Designing a minibinder against CCR4-NOT transcription complex subunit 9

The target, from CCR4-NOT transcription complex subunit 9, has this sequence: METGSELSKTVAIFIVQKILLDETGLTYICHTYERFYAVGTVLSNMVNQLVETQAVRLLKHVVRCYLRLSDNLRAREALRACLPEPLRDQTFGSLLKGDMVTKRCLTTLLNNLNE

The starting design is a helical minibinder of 67 residues: MSRRARRVLRASERLQREGITGPIARDLFRAVLDSLRDPESEAERLEIIEVLFDFAIDLRERRLRRQ

Structure prediction before any mutation:
Amino acid sequence: METGSELSKTVAIFIVQKILLDETGLTYICHTYERFYAVGTVLSNMVNQLVETQAVRLLKHVVRCYLRLSDNLRAREALRACLPEPLRDQTFGSLLKGDMVTKRCLTTLLNNLNE
Amino acid sequence: MSRRARRVLRASERLQREGITGPIARDLFRAVLDSLRDPESEAERLEIIEVLFDFAIDLRERRLRRQ
């Protein structure tokens, strides 16, 4: 029954992104610390894996999820403290050269967190 | 449970039982993409979101805690 864990993580990120893009979904995830933490764990684990795998396609989904979370004021405050460091420190700089849309999303996210 | 939420639930259960194959993944993506497009009510929308959230978290937890 067991299949590749990379695909399962990709499916989880896709589902999380779909939920967050919905206004009711964003509110639902951010309504309790437990839900926010669960989503944060999914995303942070993916960031750590992306440092190694350099999968640009997955990076764009992760960045968009964090950007969407930053639209919620409570989540934005939490992200100021807990955003994974590779998203702040140019770890993905080379990957983002070929994806200007994702680069803009990351820049916007970091600006939101500095406000 | 609404029809859309049940479709997502059935797709998730099949994936957990049989593993991820091309057809199963395709069916799941279709169900997820369709699930929030036009719910009949906010109550249905929330129900679908709850099913999707539980499934996404279960996928992560199953990989870490599956026995």

The site on the target is mostly helical. It offers nonpolar side chains such as Val11, Phe14, Ile15, Tyr28, Val39 and Val42, along with polar ones such as Ser5, Lys9, Asp22 and Thr24. The binder meets it with its second and third helices and the loop leading into helix 2.

All structures and outcomes here are computed predictions, and none comes from an assay. Each step makes a mutation in the current lead, the best binder design so far, and compares the variant with it.

1. How does Phe29Glu, in helix 2, rank against the starting design? Its predicted binding is about level. Phe29 lies against the target's Val11 and Phe14, while glutamate keeps only Phe14. The aromatic ring and its reach to Val11 therefore seem dispensable in this design. The starting design remains the current lead.

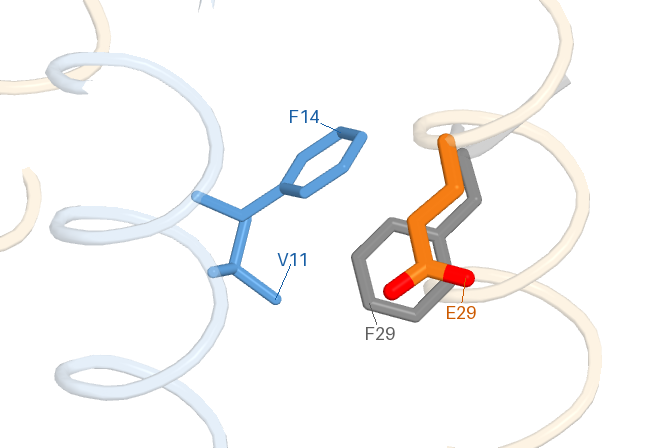
Phe29Glu is shown with the old side chain in gray, the new one in orange, and the target's Val11 and Phe14 in blue. Only one of the repeated predictions is pictured each time, with dashes for its possible hydrogen bonds; only those that persist from model to model count as bonds in the text.

2. Does Arg63Glu, near the end of helix 3, make a stronger or weaker binder? A far stronger one, by prediction. Arginine forms a salt bridge with the target's Glu2, whereas glutamate hydrogen-bonds to the target's Ser5. Elsewhere, binder Leu15 gains contact with target Val11. A shorter, negative side chain may suit this spot because the target's positive Lys9 is nearby. Glu63 is carried forward.

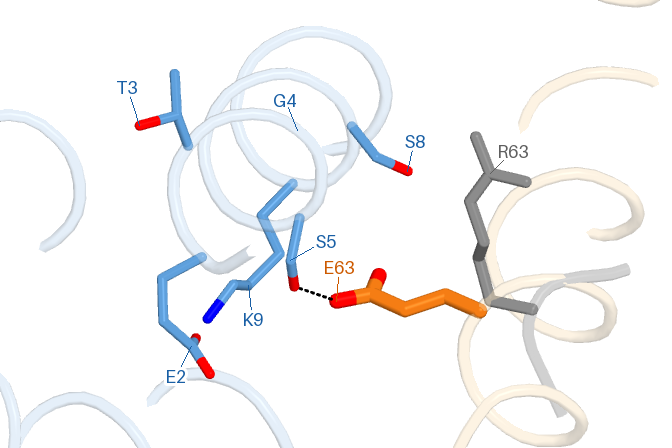
Arg63Glu is shown with the target's Glu2, Ser5, Ser8 and Lys9.

3. Is Phe29Val expected to keep, gain or lose binding? It is likely to lose binding. Valine keeps the target's Phe14 and gives up Val11, as glutamate does without penalty, so that loss is a poor explanation. Binder Leu15 also leaves Val11, while binder Ile20 and Leu59 reach the target's Gly4 and Ser8, respectively. Valine branches close to the backbone and may suit helix 2 less well than phenylalanine or glutamate. Phe29 stays.

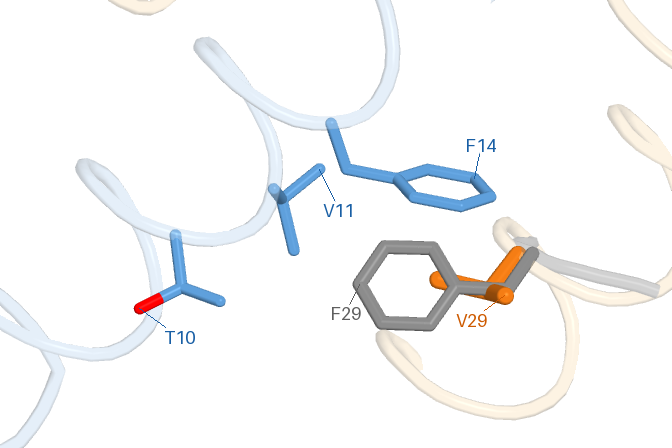
Phe29Val is shown with the target's Thr10, Val11 and Phe14.

4. Does Leu36Asp, in helix 2, weaken binding? Yes, the predicted loss is large. Leu36 only grazes the target's Lys18 and Asp22, yet with aspartate the binder cannot be placed reliably, so there are no new contacts to read. Repulsion from Asp22 or a less stable helix could be responsible. Leu36 is retained.

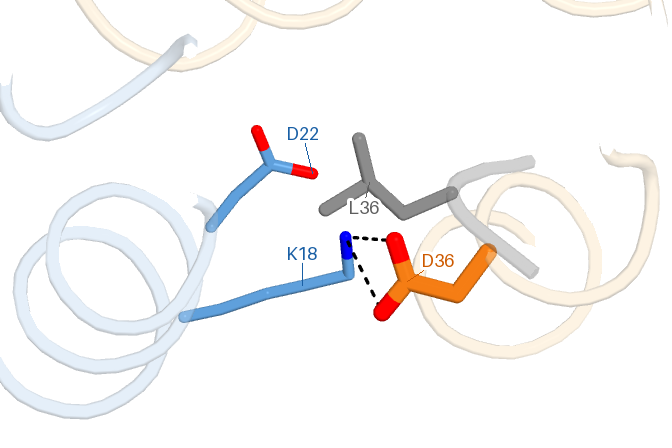
Leu36Asp is shown with the target's Lys18 and Asp22.

5. Where does Leu64Gln, late in helix 3, rank against the current lead? Below it in predicted binding. Leucine brushes the target's Asn45, and glutamine finds no lasting partner. Binder Ile20 gains the target's Gly4 and Val11, while binder Leu15 loses Val11. A nonpolar side chain may be preferable at this edge, though so light a contact explains little. The mutation is dropped.

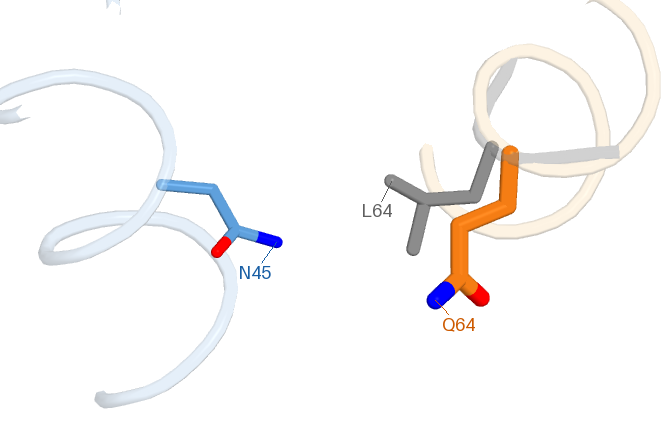
Leu64Gln is shown with the target's Asn45.

6. Is the Arg60Leu variant a stronger or weaker binder than the current lead? Stronger, as modelled. From helix 3, arginine rests against just the target's Val42, while leucine settles among its Lys9, Ala12, Val42 and Met46. This largely nonpolar hollow probably suits a hydrophobic side chain better than a charged one. Among other shifts, binder Ala56 gains target Ala12 and binder Ile57 loses target Ala38. Leu60 joins Glu63 in the current lead.

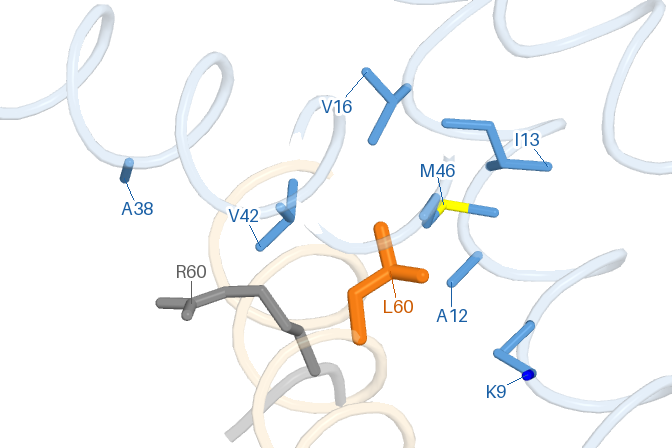
Arg60Leu is shown with target residues including Lys9, Ala12, Val42 and Met46.

7. Should Glu63His keep, gain or lose binding? It is expected to lose binding. Glu63 now hydrogen-bonds to the target's Ser5 and lies along its Ser8 and Lys9. Histidine keeps all of this and adds a hydrogen bond to Ser8, so the contacts do not explain the loss. A preference for negative charge near Lys9 would fit glutamate outranking both histidine and arginine. Glu63 stays.

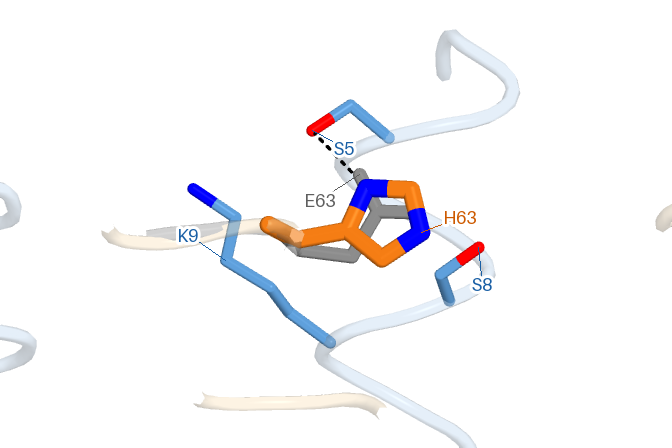
Glu63His is shown with the target's Ser5, Ser8 and Lys9.

8. Does Leu36Ile weaken binding? Yes, it is predicted to. Both side chains lean against the target's Lys18, leaving no clue in the contacts. Isoleucine and aspartate are both poorer helix formers than leucine, so this position may matter for the shape of helix 2. The current lead keeps leucine.

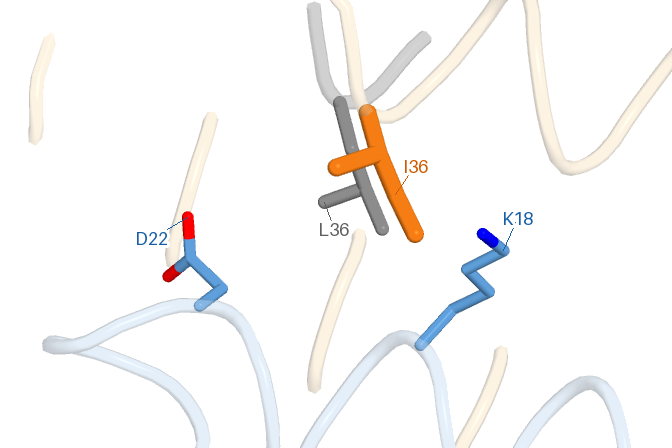
Leu36Ile is shown with the target's Lys18 and Asp22.

9. How does Arg45Ala, early in helix 3, rank against the current lead? Below it in computed binding. Arginine makes a salt bridge with the target's Asp22 and rests against its Thr24, and alanine holds neither. Binder Glu42 also loses its hydrogen bond to Thr24, and binder Leu46 moves from target Tyr28 to Thr24. The long, positive side chain appears to secure a small polar network. Arg45 is retained.

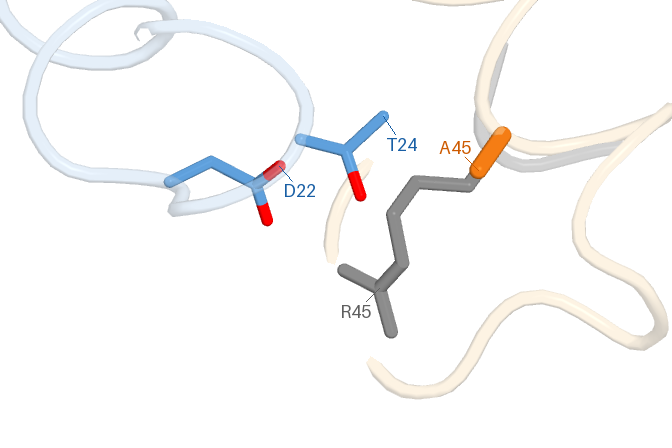
Arg45Ala is shown with the target's Asp22 and Thr24.

10. Does Phe53Arg, midway along helix 3, make a stronger or weaker binder? A far weaker one, by prediction. The phenylalanine ring nestles among the target's Tyr28, Ile29, Arg35 and Val39, while the arginine variant yields no trustworthy bound structure. Placing a positive charge in a mostly hydrophobic pocket, beside the target's own Arg35, is probably costly. Phe53 stays.

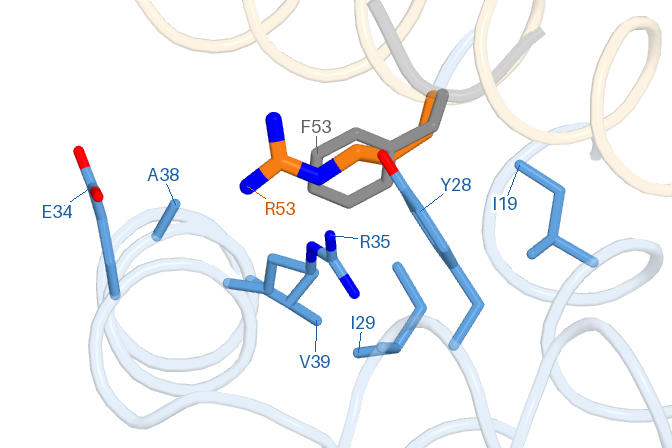
Phe53Arg is shown with target residues including Tyr28, Ile29, Arg35 and Val39.

11. Is Leu52Ala, also in helix 3, expected to keep, gain or lose binding? It is expected to gain a great deal. Leucine presses against the target's Ile15 and Ile19, which alanine scarcely reaches. Binder Ala25 gains target Val11, while binder Phe29, Leu33 and Phe55 lose the target's Val11, Phe14 and Ile15, respectively. These contacts alone do not explain the gain, but removing bulk may let the helices seat more comfortably. Ala52 is carried forward with Leu60 and Glu63.

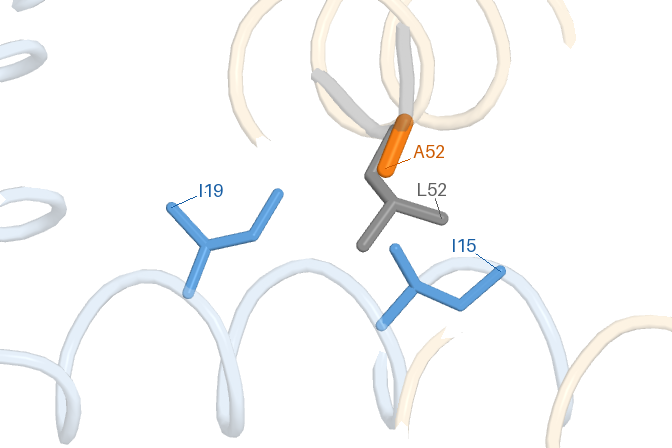
Leu52Ala is shown with the target's Ile15 and Ile19.

12. Does Arg45Thr weaken binding? Yes, predicted binding falls sharply. Threonine still touches the target's Thr24, but the salt bridge to its Asp22 is gone, as is the hydrogen bond from binder Glu42 to Thr24. Binder Ile49 gains target Ile19, evidently without making up the difference. Alanine loses the same polar links, which suggests that arginine's charge and reach are what count. The mutation is dropped.

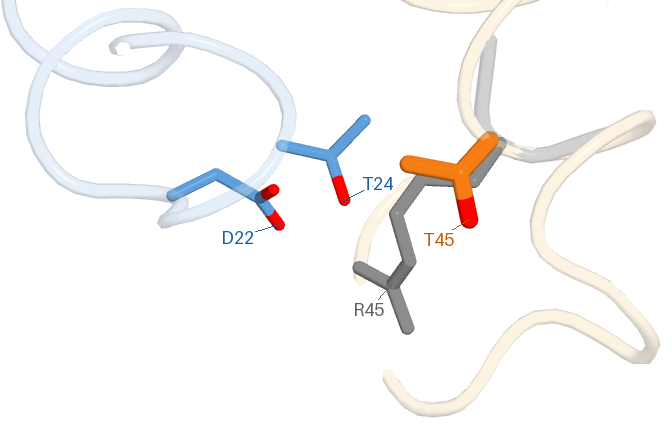
Arg45Thr is shown with the target's Asp22 and Thr24.

13. Where does Leu60Ile rank against the current lead? About level in predicted binding. Isoleucine keeps the target's Ala12, Ile13, Val42 and Met46 and loses its Lys9. Nearby, binder Leu64 trades a backbone hydrogen bond with target Gln49 for a packing contact. The hollow seems to accept either hydrophobic shape, and Leu60 remains.

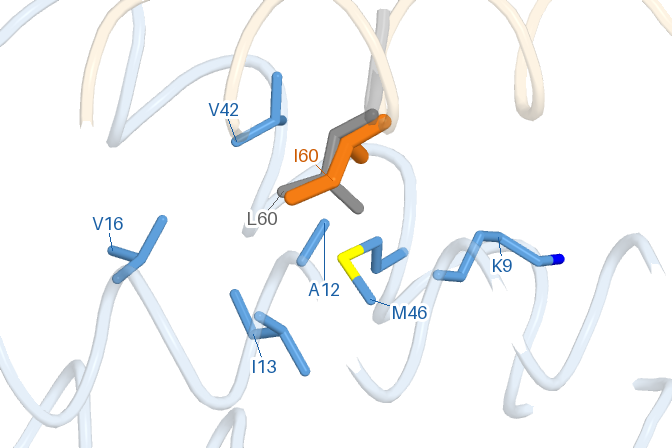
Leu60Ile is shown with the target's Lys9, Ala12, Ile13, Val16, Val42 and Met46.

14. Does Glu61Ile, in helix 3, make a stronger or weaker binder? Neither, as it is modelled about on par. Glutamate skims the target's Ala38 and Val42, and isoleucine skims only Val42. The position probably lies too far toward the rim for added hydrophobicity to help. Glu61 stays.

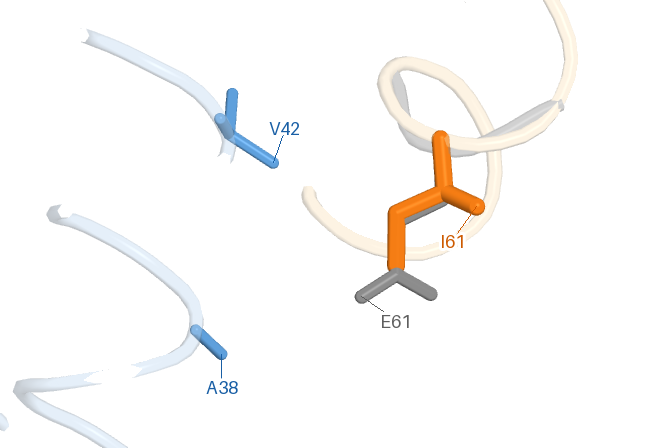
Glu61Ile is shown with the target's Ala38 and Val42.

15. Should Thr21Phe, in the loop before helix 2, keep, gain or lose binding? It is predicted to lose heavily. Both residues make only glancing contact with the target's Leu7. However, binder Ala25 loses the target's Leu7 and Val11, while binder Ile20 picks up Val11. The harm may be indirect, with an altered loop unseating the start of helix 2. Thr21 is retained.

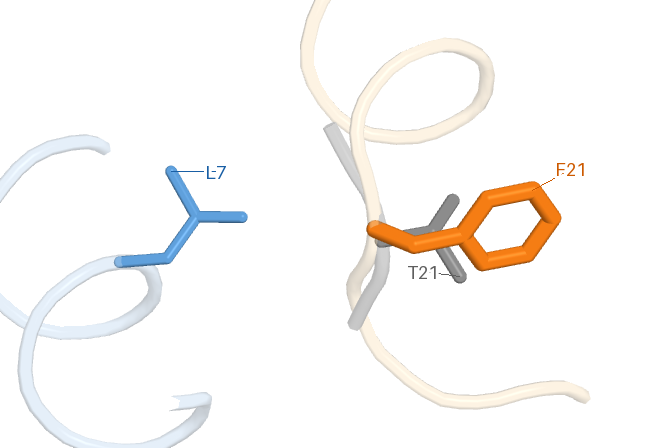
Thr21Phe is shown with the target's Leu7.

16. Does Thr21Val weaken binding? Yes, the computed loss is large. Contact with the target's Leu7 stays marginal, but binder Ala25 again loses target Leu7 and Val11, and binder Ile20 loses target Gly4. Valine is about the size of threonine, so bulk cannot explain both substitutions. Both remove the hydroxyl group, which may hold the loop in shape. The current lead is unchanged.

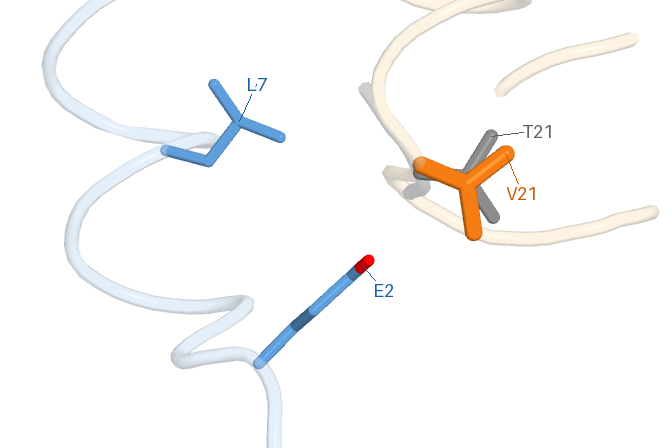
Thr21Val is shown with the target's Glu2 and Leu7.

17. How does Ile49Trp, in helix 3, rank against the current lead? Far below it in predicted binding. Isoleucine fits against the target's Thr24, Gly25 and Tyr28, and tryptophan adds its Ile19 and Asp22. Among other shifts, though, binder Glu42 loses its hydrogen bond to Thr24 and binder Arg45 no longer rests against that residue. The large ring probably crowds the neighboring polar network. Ile49 stays.

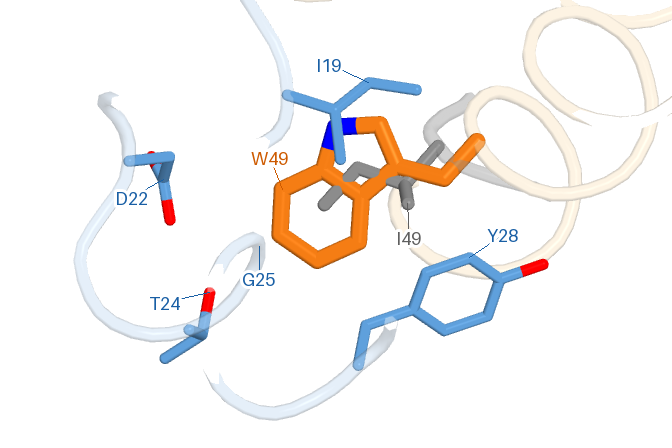
Ile49Trp is shown with the target's Ile19, Asp22, Thr24, Gly25 and Tyr28.

The best design overall is Leu52Ala + Arg60Leu + Arg63Glu, which has a confidently modelled interface and is predicted to bind far better than the start: MSRRARRVLRASERLQREGITGPIARDLFRAVLDSLRDPESEAERLEIIEVAFDFAIDLLERELRRQ

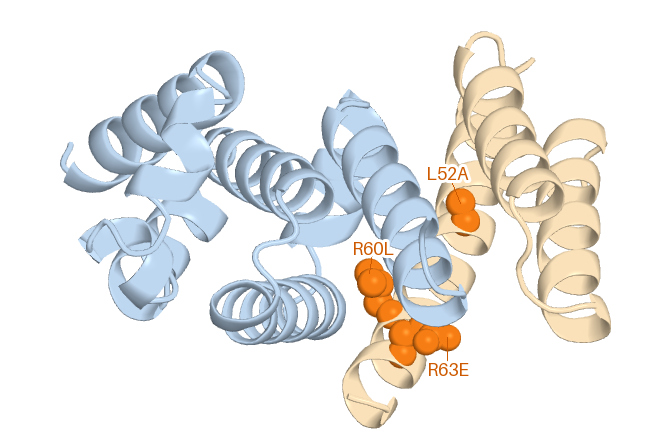
The final complex is shown with the target in pale blue, the binder in pale orange, and the side chains that differ from the start as orange spheres.

The predictions favor an interface carried mainly by binder helix 3. They favor phenylalanine at position 53, in the pocket formed by the target's Tyr28, Ile29, Arg35 and Val39, and leucine or isoleucine at 60, between the target's Ala12, Val42 and Met46. Fit appears to matter more than extra contact, since alanine outranks leucine at 52 and isoleucine outranks tryptophan at 49. At the ends of this helix, they favor Arg45 facing the target's Asp22 and Glu63 beside the target's Ser5 and Lys9.

Around that core, the predictions favor keeping the binder's Thr21, Leu36 and Leu64, while glutamate at 29 and isoleucine at 61 are tolerated. They argue against arginine at 53, 60 or 63, histidine at 63, a short uncharged residue at 45, added bulk at 49, loss of the hydroxyl at 21, and side chains that branch close to the backbone at 29 or 36.